Interviewer: What is the target?

Designer: The single-stranded DNA-binding protein of the bacterium Sphingobium quisquiliarum.

Interviewer: And the site?

Designer: Mainly a patch of strands, mixing hydrophobic and charged side chains, with neighbouring helices and loops. The structures and binding outcomes here are all computed, and none has been measured.

Interviewer: The target sequence is: MSKSINRVQLLGNIGREPEIKTTNGGIRVATLSVATSESWKDKQSGDWHERTEWHRVVVWSPVLVKRIEEQVTTGTPVIVEGKLETRMWEHDGQKKYVTEIVVRPYVGDLIVLNRRSIEPKADTAPEDFTPAPSAADYFQGAAVPVNELEDEIPF

The starting design, a helical minibinder of 83 residues, is: GPEDEEERRFRRNILEYFQEMRAMMRLMPREGFSEEALYEFKEAFQRFVDRAADLGMDEEEMARAFRRMMAEFFARVFARRAQ

Predicted complex (target, then binder):
Amino acid sequence: MSKSINRVQLLGNIGREPEIKTTNGGIRVATLSVATSESWKDKQSGDWHERTEWHRVVVWSPVLVKRIEEQVTTGTPVIVEGKLETRMWEHDGQKKYVTEIVVRPYVGDLIVLNRRSIEPKADTAPEDFTPAPSAADYFQGAAVPVNELEDEIPF
Amino acid sequence: GPEDEEERRFRRNILEYFQEMRAMMRLMPREGFSEEALYEFKEAFQRFVDRAADLGMDEEEMARAFRRMMAEFFARVFARRAQ
Repeated sequence: MSKSINRVQLLGNIGREPEIKTTNGGIRVATLSVATSESWKDKQSGDWHERTEWHRVVVWSPVLVKRIEEQVTTGTPVIVEGKLETRMWEHDGQKKYVTEIVVRPYVGDLIVLNRRSIEPKADTAPEDFTPAPSAADYFQGAAVPVNELEDEIPF
Repeated sequence: GPEDEEERRFRRNILEYFQEMRAMMRLMPREGFSEEALYEFKEAFQRFVDRAADLGMDEEEMARAFRRMMAEFFARVFARRAQ
């Protein structure tokens, strides 16, 4: 049994069209940009403030990738559950790191909320807010990556 | 507006059901809980969400539909253990 917990849940909206790529081993992978927003009122001024955070989400589950391809577009509201993972990539001879929320079979999930879409106002996801290449380009396995059994808390 | 508030309430309700479902799955014995059963359960939850949205369910209707989904899942798990 793992001695740590690594679990992230998001409720947010898709910020740009999903990117779906295929690994050399034929595994399809979806990359999503998910926006989460907070609003609060400043008690002193009475003004409302809003902050939006953008999350890079990588989906390895074949069933979910198909659902994303068929049902998910910019603005789609979703619930995501996954794990934080950081991978290295290179740009101009320098090592770069990107932290992603990774959705794998069993523990991870993505729920598509098909209620009326509320499109983001004026602010879209920054273009290439992470220039990191797809995780598909860095995966060499022939099978869908799953968490090690001892690292999962499925129940 | 009121329409935005209704949408926020819907999303919050679904999130709470999702969290409840995940918590209940943690209580299930590993021996009776296969990968196939887990997959089927997740698919059932997405279908519940789809139906709630398509039919415009109110909160009471959603609660009943969620409870039915969970009851059906547990019944399948117990049936496997009886075999």

Designer: That is the first baseline, meaning the best design so far. Mutations are always in the binder, and the residues they touch are the target's.

Interviewer: The first variant has isoleucine 14 to valine, leucine 38 to phenylalanine, phenylalanine 45 to methionine and alanine 53 to isoleucine. The first three touch Leu113, Tyr106 and Ile111 respectively, while the alanine grazes Asn114 and Arg115. Better, worse or equivalent?

Designer: Equivalent, by prediction, so the baseline stays. Those partners remain, the valine adds Ile79, and the isoleucine rests against Asn114 and Arg115. These hydrophobic swaps seem interchangeable as a set.

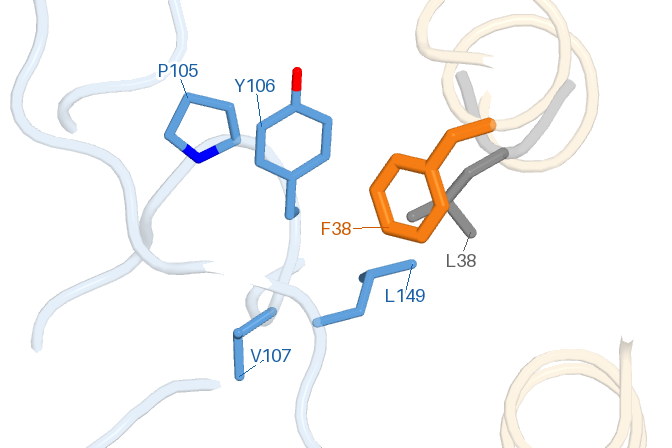
Leucine 38 to phenylalanine near target Tyr106, with the old side chain gray, the new one orange and target residues blue. The close-ups each come from a single predicted structure, whose polar contacts are dashed; the text follows the consensus of the predictions, so the two can differ.

Interviewer: Take phenylalanine 10 to leucine, glutamine 19 to asparagine, arginine 30 to leucine and tyrosine 39 to phenylalanine. In order, the originals touch Arg115, hydrogen-bond to Gln9, brush Leu149 and Glu152, and touch Val63. Is binding impaired?

Designer: No, it's predicted to be preserved. Positions 10 and 39 lose their contacts, but the asparagine keeps the Gln9 bond and the leucine at 30 finds Ile153, perhaps compensating.

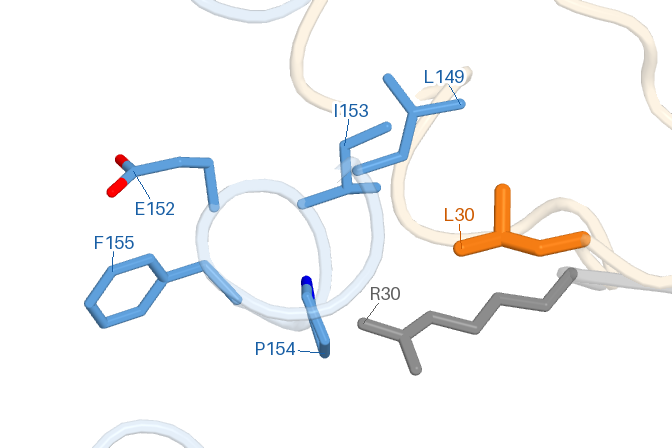
Arginine 30 to leucine near target Leu149, Glu152 and Ile153.

Interviewer: In helix 2, binder Lys42 lies against Tyr106 and Asp109 and hydrogen-bonds to the backbone of Tyr106 and Gly108. Does lysine 42 to histidine strengthen the hold?

Designer: Yes, predicted binding strengthens, and this becomes the baseline. Histidine touches Leu64 and Asp109 and hydrogen-bonds to both Arg67 and Asp109. Its ring can donate and accept hydrogen bonds, which probably suits a spot between opposite charges.

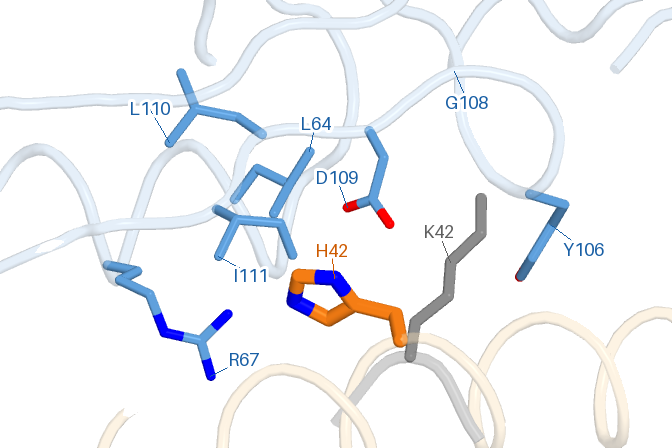
Lysine 42 to histidine among target Leu64, Arg67 and Asp109.

Interviewer: Now phenylalanine 10 to tryptophan, arginine 26 to tyrosine, arginine 30 to lysine and phenylalanine 45 to glycine. The old contacts are Arg115 for 10, Arg7 and Phe155 for 26, Glu152 and Ile153 for 30, and Ile111 for 45. Which way does binding move?

Designer: Sharply downward in the prediction, and the pose shifts. Tryptophan adds Leu113, but the other three hardly reach the target. Glycine strips away hydrophobic cover and can destabilize a helix, making it a suspect among the four.

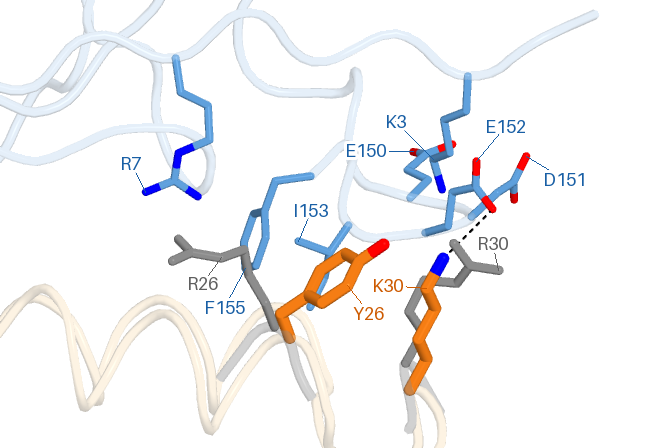
Arginine 30 to lysine and arginine 26 to tyrosine near target Arg7, Glu152 and Phe155.

Interviewer: Consider phenylalanine 18 to leucine, arginine 30 to glutamine, phenylalanine 33 to leucine and phenylalanine 45 to valine. Binder Phe18 spans Ile79, Glu81, Asp109 and Ile111; loop positions 30 and 33 meet Ile153, and 45 meets Ile111. A weaker or stronger partner?

Designer: Much weaker, the models suggest. Position 18 keeps only Ile79 and the loop loosens, though the valine still touches Ile111. The smaller side chains probably underfill the interface.

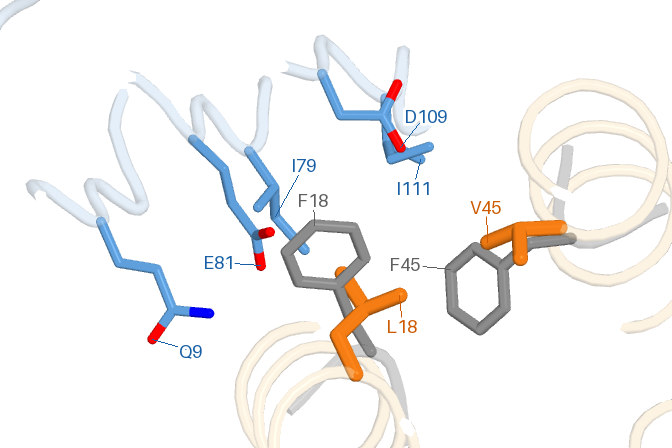
Phenylalanine 18 to leucine and phenylalanine 45 to valine near target Ile79 and Ile111.

Interviewer: Binder Met25 leans on Phe155. Is methionine 25 to arginine tolerated?

Designer: Yes, with expected affinity about unchanged. The arginine only skims Tyr106. Several Phe155 contacts vanish while binder Arg22 gains a salt bridge to Asp109, so the target's last residue may be dispensable.

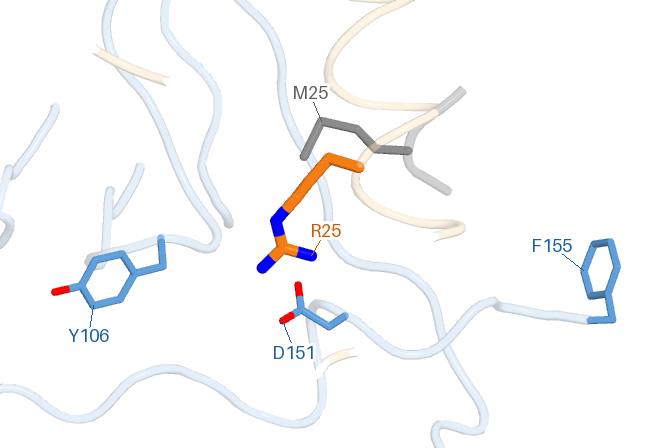
Methionine 25 to arginine near target Tyr106 and Phe155.

Interviewer: Binder Arg22 forms a salt bridge with Glu81, touches Phe155 and hydrogen-bonds to the Val107 backbone. How does arginine 22 to histidine compare?

Designer: It's a worse binder, as modelled. Histidine makes only glancing contact with Glu81, Val107 and Asp109. Shorter and mostly neutral, it likely can't replace the charge pairing.

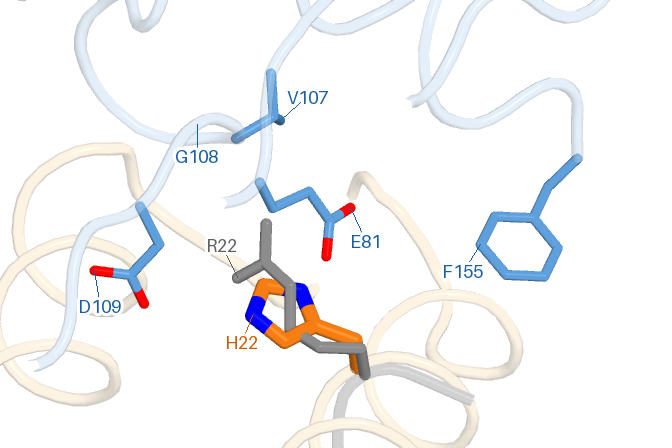
Arginine 22 to histidine near target Glu81, Val107 and Asp109.

Interviewer: Take phenylalanine 10 to tyrosine, arginine 11 to tyrosine, arginine 30 to alanine and alanine 37 to aspartate. Position 10 touches Arg115; 11 touches Leu11, Pro77 and Leu113 and bonds to the Arg116 backbone; 30 touches Glu152 and Ile153; 37 is free. Does binding suffer?

Designer: No, it holds in the prediction. Both tyrosines touch Arg115, while 30 and 37 make no lasting contact. Position 11 loses its hydrogen bond but keeps its hydrophobic neighbours, suggesting it needs no charge.

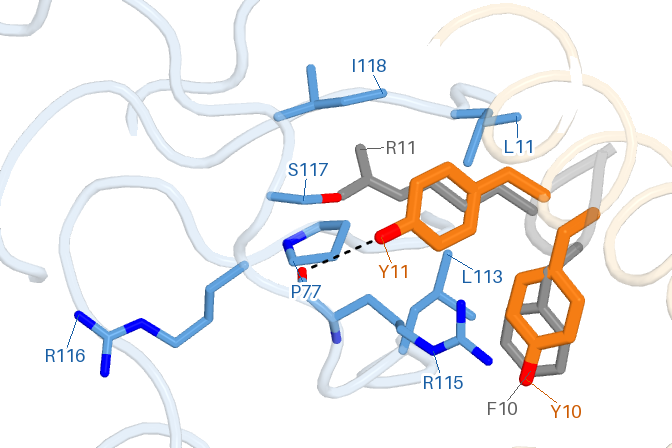
Arginine 11 to tyrosine and phenylalanine 10 to tyrosine near target Leu11, Leu113 and Arg115.

Interviewer: Binder Arg81, in helix 3, has no stable contact. Does arginine 81 to methionine tighten the hold?

Designer: No, computed binding stays roughly where it is. Methionine also sits clear of the target, which presumably explains it.

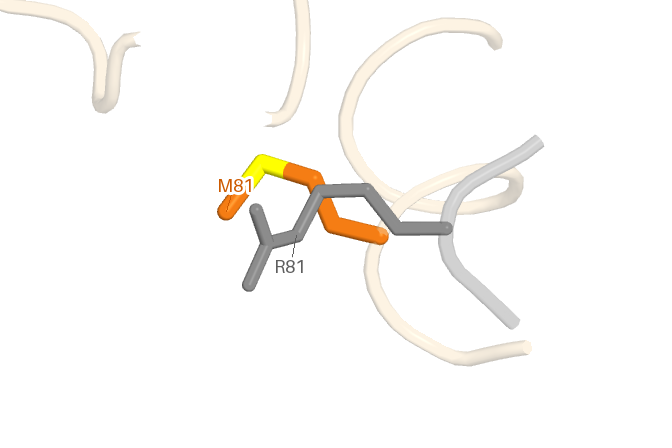
Arginine 81 to methionine, with no target residue close enough to draw.

Interviewer: In helix 1 come glutamate 7 to tyrosine, phenylalanine 10 to tyrosine, arginine 11 to leucine and leucine 15 to phenylalanine. The glutamate forms a salt bridge with Arg115, which position 10 also touches. Position 11 covers Leu11, Pro77 and Leu113, and 15 touches Leu11 and Ile79. Which direction?

Designer: Upward, by prediction, and all four enter the baseline. Binder Tyr7 rests on Arg116, position 10 lets go, and the new leucine keeps Leu11 and Leu113. Binder Phe15 spreads over Gln9, Leu10, Leu11 and Ile79. Fuller nonpolar coverage of the strands may explain the gain, but no mutation can be credited alone.

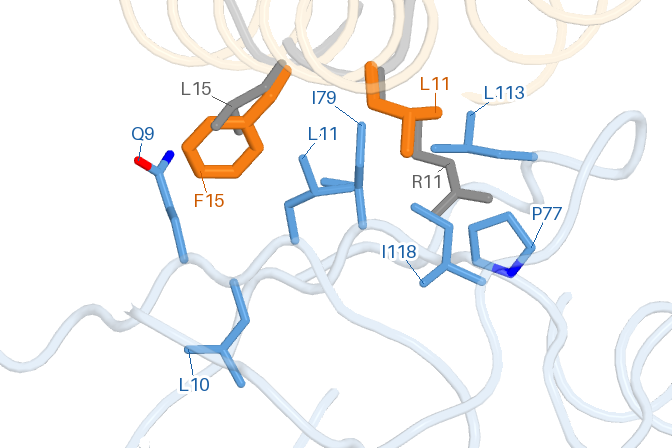
Arginine 11 to leucine and leucine 15 to phenylalanine near target Leu11, Ile79 and Leu113.

Interviewer: Next are phenylalanine 15 to leucine, arginine 22 to asparagine, arginine 26 to asparagine and histidine 42 to isoleucine. The ring at 15 covers that strand patch, both arginines pair with Glu81, and the histidine bonds to Arg67 and Asp109. Weaker or stronger?

Designer: Far weaker, it appears from the model. Leucine loses Leu10, both salt bridges go, and isoleucine merely touches Asp109. A hydrogen bond from position 22 to Glu81 seems poor compensation.

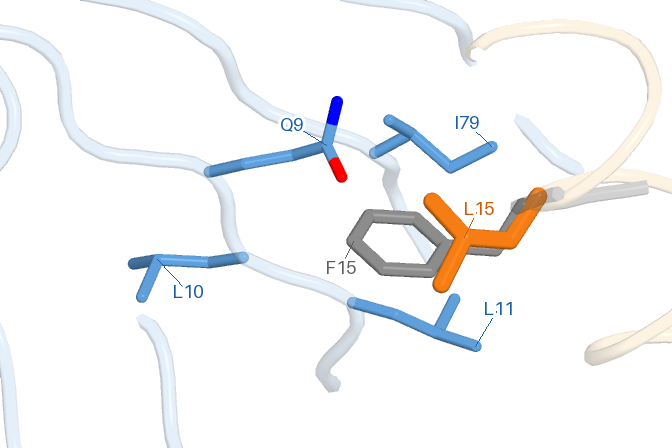
Phenylalanine 15 to leucine near target Gln9, Leu10, Leu11 and Ile79.

Interviewer: Take tyrosine 7 to methionine, arginine 26 to lysine, arginine 30 to aspartate and glutamine 46 to leucine. Position 7 touches Arg116, 26 pairs with Glu81, 30 skirts Leu149 through Glu152, and 46 touches Arg67 and bonds to the Val112 backbone. Are they tolerated?

Designer: No, predicted affinity falls steeply. The binder finds no reliable placement, so there are no new contacts to explain why.

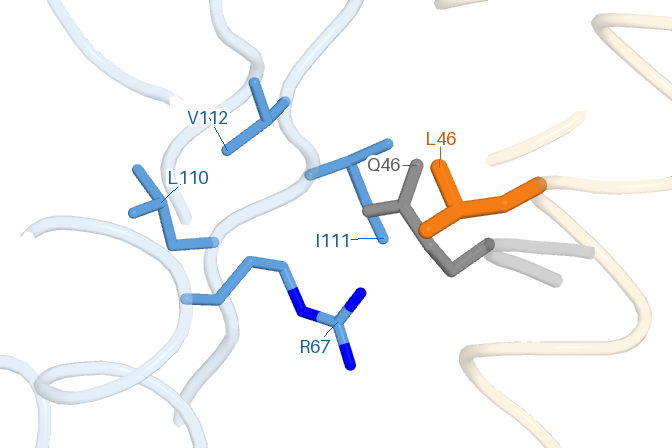
Glutamine 46 to leucine, with target Arg67, Ile111 and Val112.

Interviewer: Evaluate glutamate 3 to asparagine, arginine 12 to isoleucine, phenylalanine 18 to serine and glutamine 19 to asparagine. Position 3 is free, 12 brushes Leu11, 18 spans Ile79, Glu81, Asp109 and Ile111, and 19 bonds to Gln9.

Designer: A far worse binder, by prediction. The Gln9 bond survives and 3 and 12 are out of contact, but serine scarcely reaches Ile79. Losing the ring is the likeliest cause, though it isn't isolated.

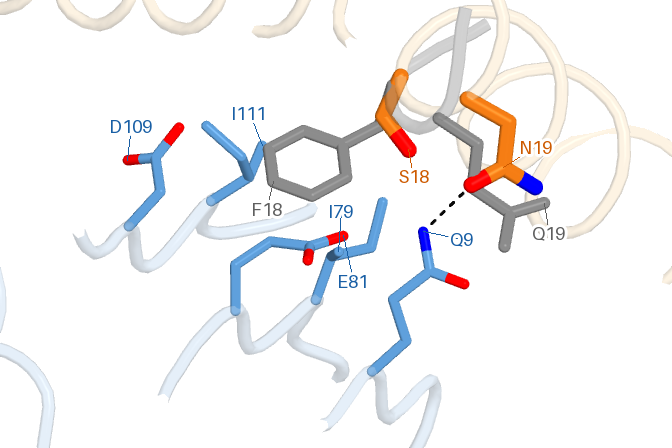
Phenylalanine 18 to serine and glutamine 19 to asparagine near target Gln9, Ile79 and Ile111.

Interviewer: Is binding impaired by glutamine 46 to leucine alone, at the position meeting Arg67 and the Val112 backbone?

Designer: Yes, it's predicted to be impaired. Leucine touches Ile111 instead, and contacts with Val63, Leu64 and Leu113 slip elsewhere. The amide's backbone hydrogen bond, which leucine can't make, probably anchors helix 2.

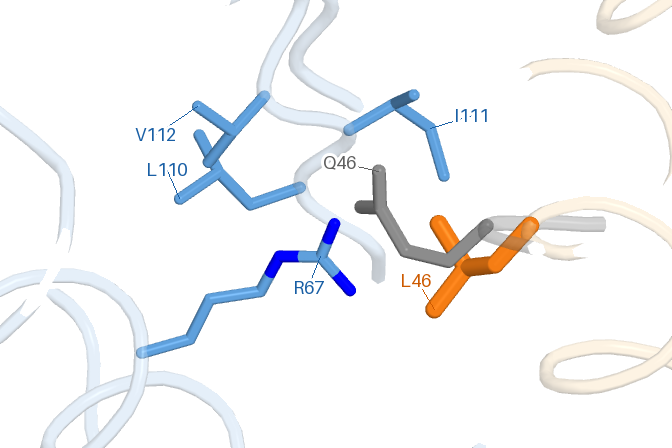
Glutamine 46 to leucine near target Arg67, Ile111 and Val112.

Interviewer: Consider tyrosine 7 to glutamate, arginine 22 to leucine, arginine 30 to alanine and aspartate 54 to glutamate. Position 7 touches Arg116, 22 pairs with Glu81, 30 grazes Leu149 through Glu152, and 54 is free. Does the hold strengthen?

Designer: No, modelled binding gets much weaker. Positions 7 and 22 keep only faint contacts, and 30 and 54 have none. The missing Glu81 salt bridge plausibly contributes.

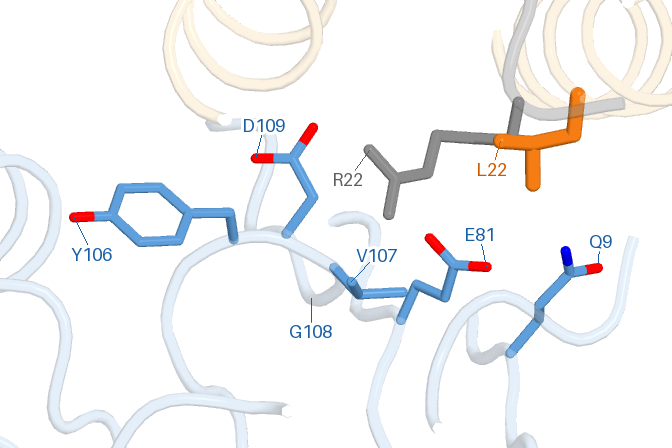
Arginine 22 to leucine near target Gln9 and Glu81.

Interviewer: Where does arginine 22 to tyrosine, by itself at that Glu81 salt bridge, move binding?

Designer: Far downward, in the prediction. Tyrosine still touches Glu81 and adds Phe155, but forms no salt bridge. Every replacement here gives up the positive charge and appears in a poorer variant, so bulk seems no substitute.

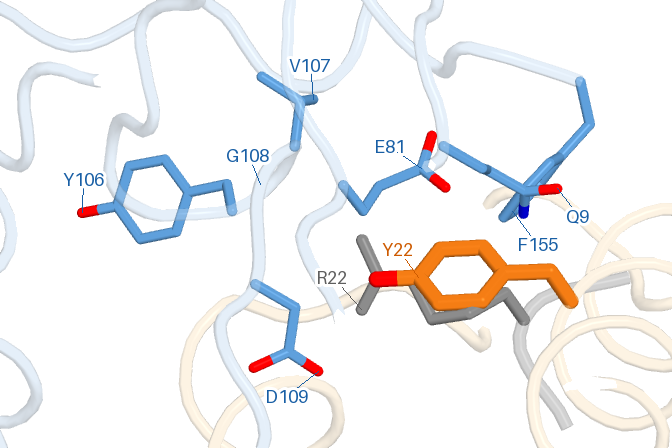
Arginine 22 to tyrosine near target Glu81 and Phe155.

Interviewer: Binder Ala53 has no lasting contact. Does alanine 53 to glycine make a weaker or stronger partner?

Designer: Apparently neither, as computed. Glycine just brushes Asn114, so this position seems peripheral.

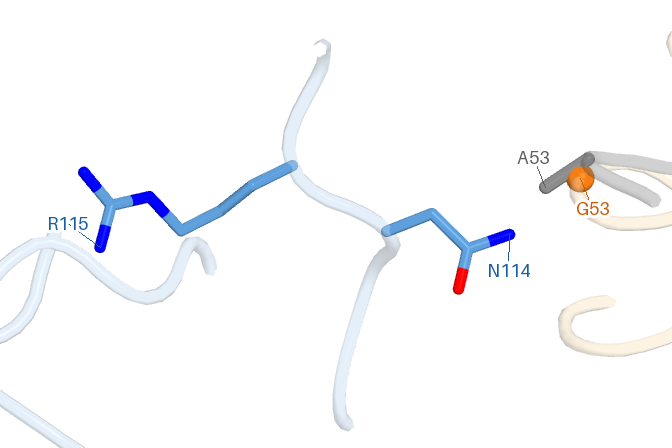
Alanine 53 to glycine near target Asn114 and Arg115.

Interviewer: Binder Asp4 is also free of the target. Is aspartate 4 to glutamate tolerated?

Designer: Yes, with predicted affinity about the same. Glutamate keeps the charge and stays out of contact. Binder His42 loses its Arg67 bond, which this mutation's contacts don't explain.

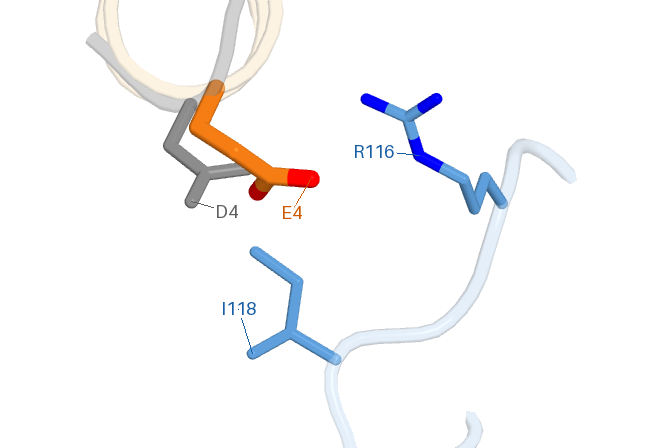
Aspartate 4 to glutamate near target Arg116 and Ile118.

Interviewer: Which design comes out best?

Designer: The one combining binder Tyr7, Tyr10, Leu11, Phe15 and His42. It is predicted to bind far better than the start, with a confidently modelled interface. Its sequence is: GPEDEEYRRYLRNIFEYFQEMRAMMRLMPREGFSEEALYEFHEAFQRFVDRAADLGMDEEEMARAFRRMMAEFFARVFARRAQ

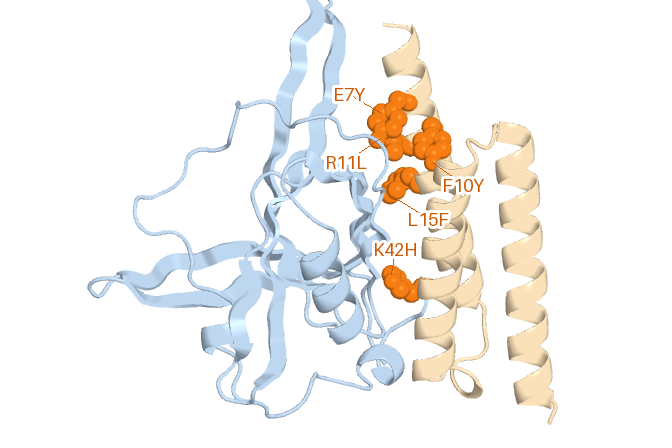
The final complex, with the target pale blue, the binder pale orange and side chains that differ from the start as orange spheres.

Interviewer: What does this target want from a binder?

Designer: The predictions favor hydrophobic cover over target Leu11, Ile79, Ile111 and Leu113, supplied by binder Leu11, Ile14, Phe15, Phe18, Phe45 and Val49. The evidence there comes from grouped mutations, but it points to large side chains at 18 and 45.

Single mutations support three polar anchors: arginine at 22 for target Glu81, histidine at 42 between target Arg67 and Asp109, and glutamine at 46 for the target's Val112 backbone. Binder positions 4, 25, 53 and 81 accept the changes tried. The things to avoid, as predicted, are shrinking the central hydrophobic residues, removing the charge at 22, and trading hydrogen bonds at the anchors for nonpolar contact.